Designing a minibinder against Pseudomonas oligoribonuclease

Target, Pseudomonas oligoribonuclease: MKEKEERLAWLDLETTGFTELNRRGVYQHKLLEIAVLITNKDLEYVDELNLVIGHDREEAQYWADEYVLNMHTKNGLWDDCAASSVTHEQAQDTILEFFAKHHIEARQTALWGNSVYLDRVFIEAKLPLLSDHLHYQNGDISSVKRFIQLISPEFEPVKARCHRAMDDIKESVAEARVYMDLIKPGLEKILQARRAKERVIRERESGSDYTP

Starting binder: HPLTKEEVQAEIMELAPRLLGKFQEHRRRNGLDPEDLSGEALQDFYSYMRKYGPYDPDYQRLKELKRMLRAMQ

Structure prediction before any mutation:
Amino acid sequence: MKEKEERLAWLDLETTGFTELNRRGVYQHKLLEIAVLITNKDLEYVDELNLVIGHDREEAQYWADEYVLNMHTKNGLWDDCAASSVTHEQAQDTILEFFAKHHIEARQTALWGNSVYLDRVFIEAKLPLLSDHLHYQNGDISSVKRFIQLISPEFEPVKARCHRAMDDIKESVAEARVYMDLIKPGLEKILQARRAKERVIRERESGSDYTP
Amino acid sequence: HPLTKEEVQAEIMELAPRLLGKFQEHRRRNGLDPEDLSGEALQDFYSYMRKYGPYDPDYQRLKELKRMLRAMQ
Repeated sequence: MKEKEERLAWLDLETTGFTELNRRGVYQHKLLEIAVLITNKDLEYVDELNLVIGHDREEAQYWADEYVLNMHTKNGLWDDCAASSVTHEQAQDTILEFFAKHHIEARQTALWGNSVYLDRVFIEAKLPLLSDHLHYQNGDISSVKRFIQLISPEFEPVKARCHRAMDDIKESVAEARVYMDLIKPGLEKILQARRAKERVIRERESGSDYTP
Repeated sequence: HPLTKEEVQAEIMELAPRLLGKFQEHRRRNGLDPEDLSGEALQDFYSYMRKYGPYDPDYQRLKELKRMLRAMQ
């Protein structure tokens, strides 16, 4: 059996929006861009894949929520969609080949990112083979942010201004690194204390019948 | 006469900037950057539309137009 370094798949989607946040709403909304970023467990860059889905500009724009229409006008995504010929099926196949390249087998990777429940709804509806390949658990760093905000409500990551999928997911990884750096030393201190306590208990038990 | 697909689409594109402008003014009145493109500002947009959209004739018309466009597909 081949031993592999653990890989995390970070995904972000750009869409026409989320009005009517149910499966009916997702069916009328369009998937525009998919970013997949591969990291190791230390959040170090391994590889990336960005795909823009082909759409007729006007057909996609009519479905966009008003804020999203303006956002993608400013960031150039409508032009990129109009220039692309990539279909949903082609995008899905390319992503699955990309996972195979990195030895990410079926059900091995969670969906990592920010607020990923929305991304999962879109992936389930638009990219069903990719949906089946992902583990059902999410690596949602927005939940970690919310927990940190119980301690420091004013805490906010640095804002992104461009809202393109690869840029946004790279910011998600950078955000996660901040959280890892905050948590890891405290966790290591706790684990060291636990191991020391366990040694003391075992040493005391060497001379008695006492068990805890 | 009944609206054509092209007429529905044209009206959608007329209404969308007006609705965006109303949201941007709401941001400004609350001391927030009307040009902010952050995920937090996007969430504020959806909250704004949920709260005020039912009382905005332009938003109600836009929803109707999108429903008509769905039926034409």

Every structure and effect described here comes from computer prediction, not from measurement.

What happens if we swap A to Q at position 16, in the binder's first helix? The swap is expected to help, and we keep it. Alanine only grazes the target's E66 and L69. Glutamine rests against both and hydrogen bonds to the target backbone at Q61 and A64. The binder's K5 loses its salt bridge to the target's E59, but the added reach and hydrogen bonds probably outweigh that.

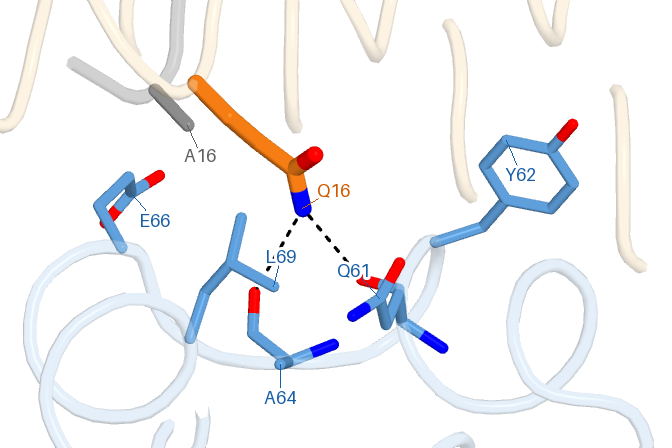
A to Q at binder position 16 near target Q61, A64, E66 and L69, with the old side chain gray, the new one orange and target residues blue. The close-ups each come from a single predicted structure, whose polar contacts are dashed; the text counts only contacts that most of the models share.

How does L to M at position 69, in the third helix, compare? It scores below the best design so far, so leucine stays. Leucine lies against the target's W63, while methionine touches both W63 and Y62. An extra contact need not be a gain: the more flexible chain may simply sit less snugly.

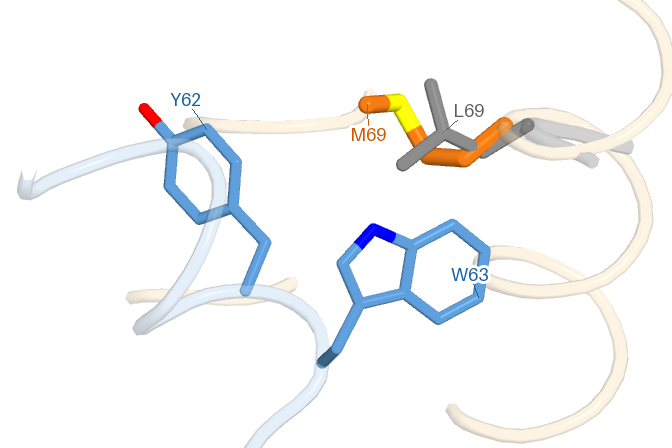
L to M at binder position 69, beside target Y62 and W63.

What about F to I at position 45, in the second helix? This is a much poorer predicted binder. Phenylalanine leans on the target's D65 and Y67, whereas with isoleucine the binder cannot be placed reliably. A short, branched side chain may be a bad substitute for a flat ring here.

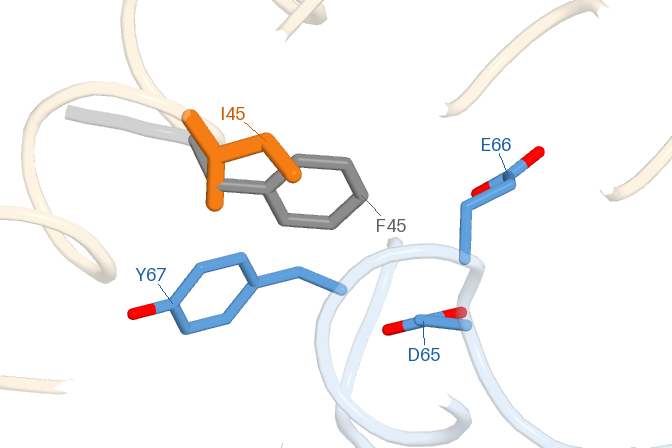
F to I at binder position 45, near target D65, E66 and Y67.

And F to H at position 45? This is computed to be unfavorable, though less so than isoleucine. Histidine touches the target's E66 and Y67 and hydrogen bonds to E66, but leaves D65. The binder's L62 and K63 also lose contacts. The new bond apparently cannot replace a larger, nonpolar ring.

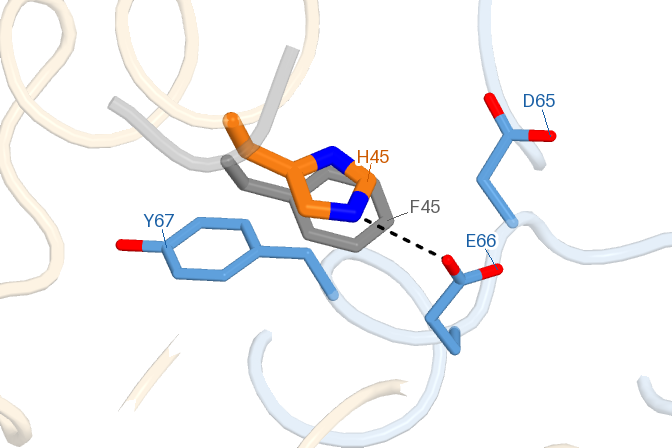
F to H at binder position 45, with target D65, E66 and Y67.

What does R to Y at position 70, in the third helix, do? It is expected to enhance affinity and is carried forward with Q16. Arginine lies against the target's W63; tyrosine keeps that contact and adds Q28. A rigid ring plausibly covers this patch better than a flexible, charged chain.

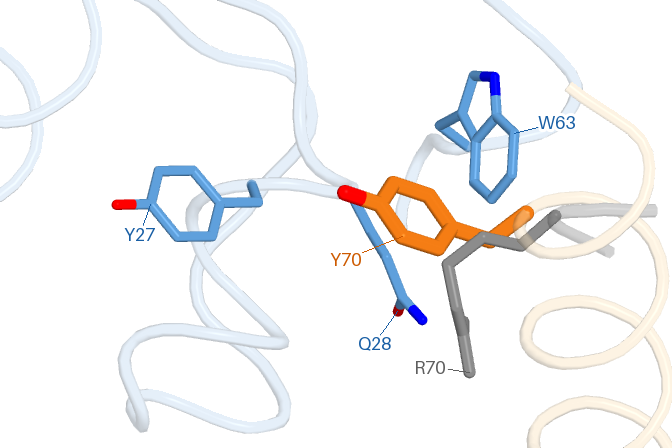
R to Y at binder position 70, near target Y27, Q28 and W63.

How does the design respond to L to W at position 37, in the loop after the first helix? It scores below the best design so far. Leucine touches the target's M71 and K74, and its backbone hydrogen bonds to H163. Tryptophan retains all this and adds Y67, so the contacts leave the drop unexplained.

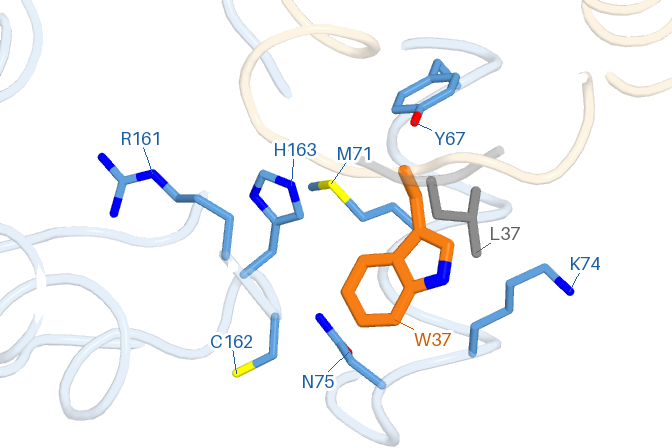
L to W at binder position 37, among target residues including Y67, M71, K74 and H163.

What follows from L to R at position 69? The swap is expected to hurt badly. Arginine keeps leucine's contact with the target's W63, touches Y62 and hydrogen bonds to its backbone. Contacts shift elsewhere too: some form, but the binder's I12 and M13 leave Y62, and its Q16 loses the bond to the target's Q61. Taken with methionine, this suggests that the site prefers a compact, nonpolar side chain.

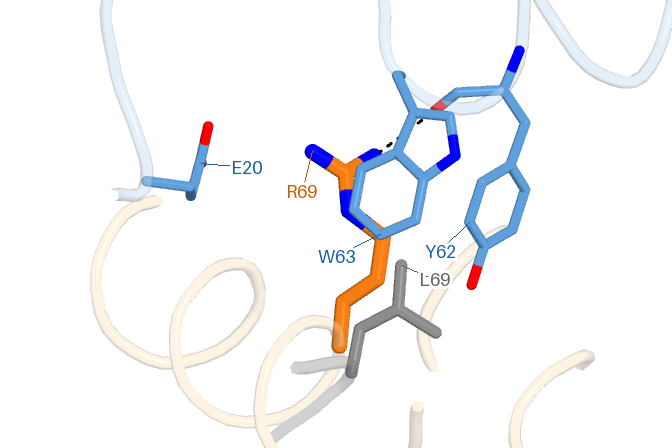
L to R at binder position 69 near target Y62 and W63, with the old binder laid onto the new pose.

What do we get from Y to N at position 46, in the second helix? We get a far poorer predicted binder, with no trustworthy placement on the target. Tyrosine nestles against the target's F18 and T19 and hydrogen bonds to D65 and the backbone of F18. Asparagine can form hydrogen bonds too, but probably lacks the reach and surface for both jobs.

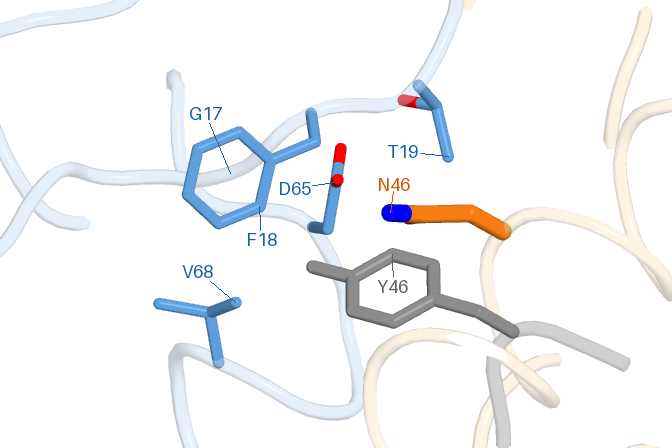
Y to N at binder position 46, near target F18, T19 and D65.

Now consider K to Y at position 66, in the third helix: what is the effect? It is computed to be strongly unfavorable. Lysine runs along the target's W63 and hydrogen bonds to the backbone of W63 and A64. With tyrosine, the binding arrangement becomes uncertain. Backbone oxygens welcome a positive, hydrogen-donating tip, and a stiff, neutral ring may be unable to serve them.

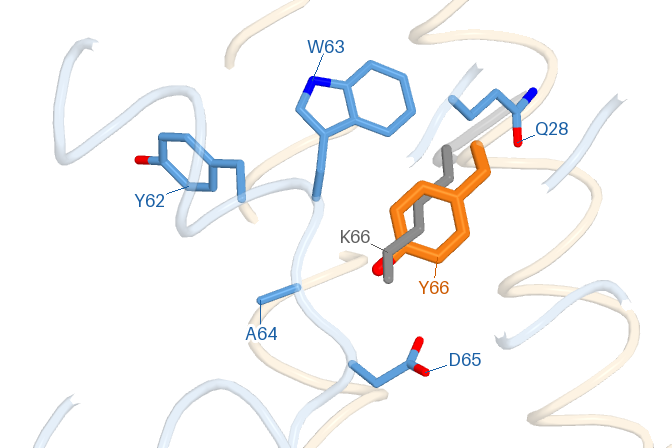
K to Y at binder position 66, beside target W63, A64 and D65.

Where does F to N at position 45 leave us? It is expected to reduce affinity. In the best design so far, phenylalanine spans the target's D65, E66 and Y67. Asparagine touches only Y67, although the binder's M49 picks up the target's T19. All three replacements point toward a need for phenylalanine's broad face, but size alone cannot explain why isoleucine fares worst.

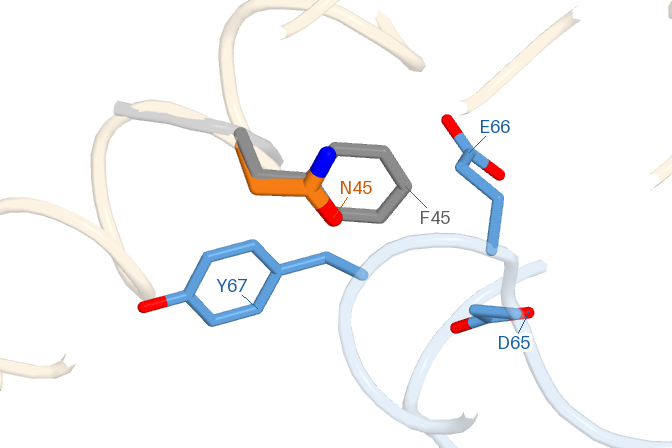
F to N at binder position 45, next to target D65, E66 and Y67.

What comes of L to M at position 37? The score is essentially unchanged, and leucine stays. Methionine preserves the contacts with the target's M71 and K74, though the backbone bond to H163 disappears. This site seems to accept a similarly sized nonpolar chain more readily than tryptophan.

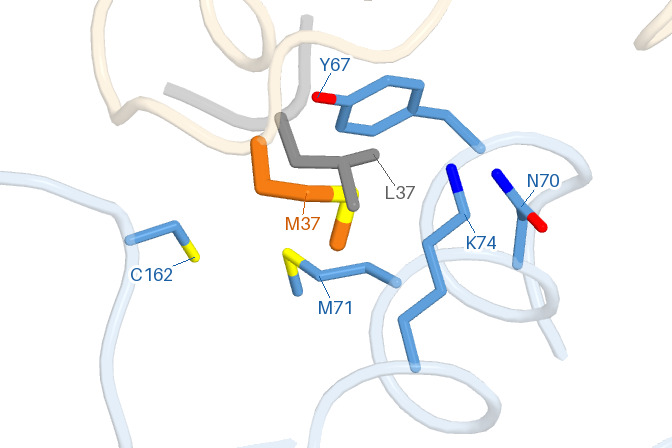
L to M at binder position 37, near target Y67, M71 and K74.

And L to M at position 20, in the first helix? This design scores far below the best design so far. Both side chains touch the target's E66, Y67 and N70, so the contacts do not account for the loss. Leucine's branched shape may matter, a reminder that the same swap can fare differently at different sites.

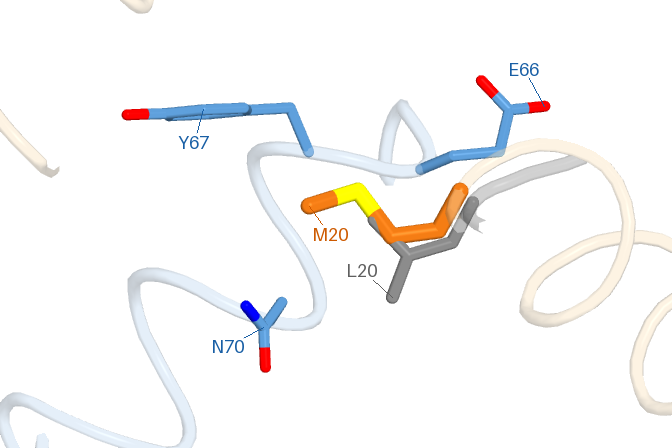
L to M at binder position 20, against target E66, Y67 and N70.

How does M to W at position 49, in the second helix, fare? It is expected to hurt. Methionine just brushes the target's E66, and tryptophan finds no lasting contact with the target. Even with a new salt bridge between the binder's R67 and the target's E20, the added bulk seems to buy nothing.

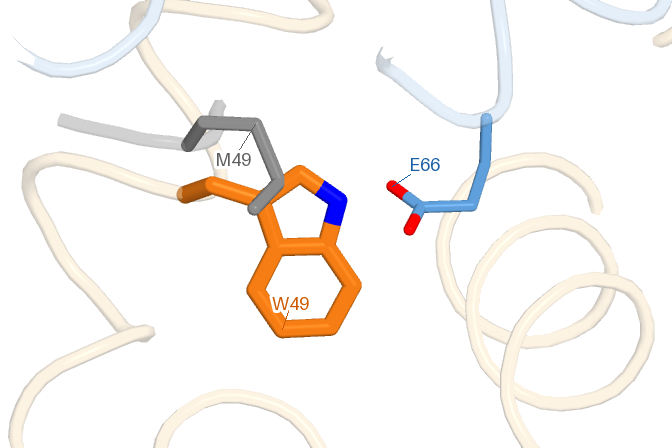
M to W at binder position 49, near target E66.

What happens with K to R at position 66? The result is a better predicted binder, and the swap is kept. Arginine still lies along the target's W63 and bonds to the backbone of A64, while its other backbone partner changes from W63 to Y62. Unlike tyrosine, it preserves a flexible chain and positive charge, and its broader tip may bridge the backbone oxygens better than lysine's.

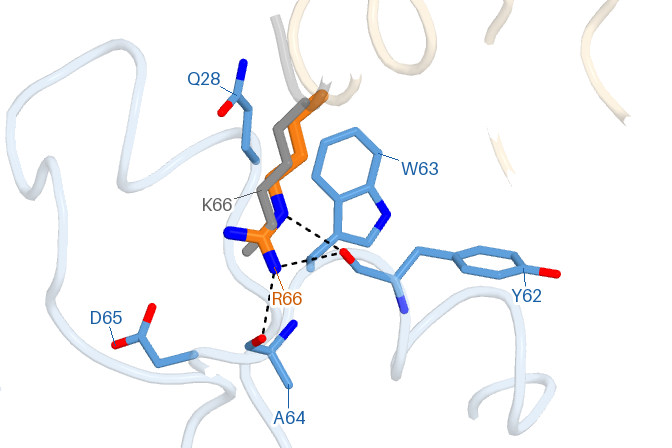
K to R at binder position 66, beside target Y62, W63 and A64.

What about Q to F at position 9, in the first helix? This is expected to reduce affinity sharply, so glutamine stays. Glutamine touches the target's Y62 and hydrogen bonds to E59; phenylalanine keeps only the Y62 contact. The binder's L69 also loses the target's Y62, and its Y70 loses W63. The missing bond and disturbed packing probably both contribute.

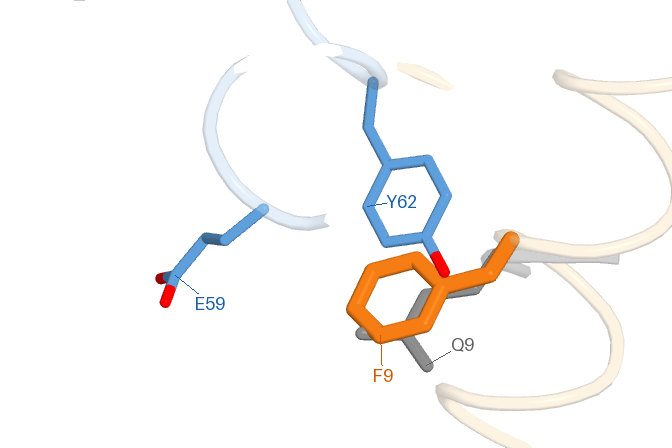
Q to F at binder position 9, near target E59 and Y62.

The best design overall combines three swaps: A to Q at position 16, R to Y at position 70 and K to R at position 66. It scores far above the starting binder, and its interface is predicted with confidence.

Final binder: HPLTKEEVQAEIMELQPRLLGKFQEHRRRNGLDPEDLSGEALQDFYSYMRKYGPYDPDYQRLKELRRMLYAMQ

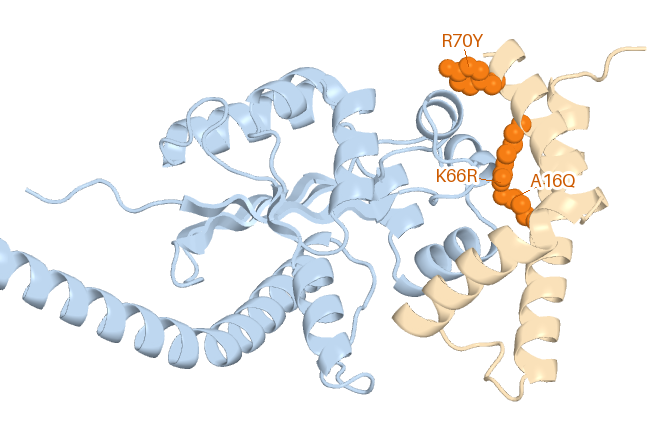
The final complex, with the target pale blue, the binder pale orange and side chains that differ from the start shown as orange spheres.

So what does this target want from a binder? The predictions favor close coverage of its Y62, W63 and Y67. On the binder, that means leucine at 69 against the first two rings, tyrosine at 70 against the target's Y27, Q28 and W63, and leucine at 20 and phenylalanine at 45 against the target's Y67. Binder position 37 suits a medium-sized nonpolar chain.

They also favor hydrogen-bond donors with enough reach. The binder's Q16 and R66 engage the target backbone between Q61 and A64, its Q9 meets the target's E59, and its Y46 links the target's F18 and D65.

The swaps to avoid, by these predictions, are smaller side chains at binder positions 45 and 46, aromatic rings at 9 and 66, tryptophan at 37 and 49, methionine at 20 and 69, and arginine at 69.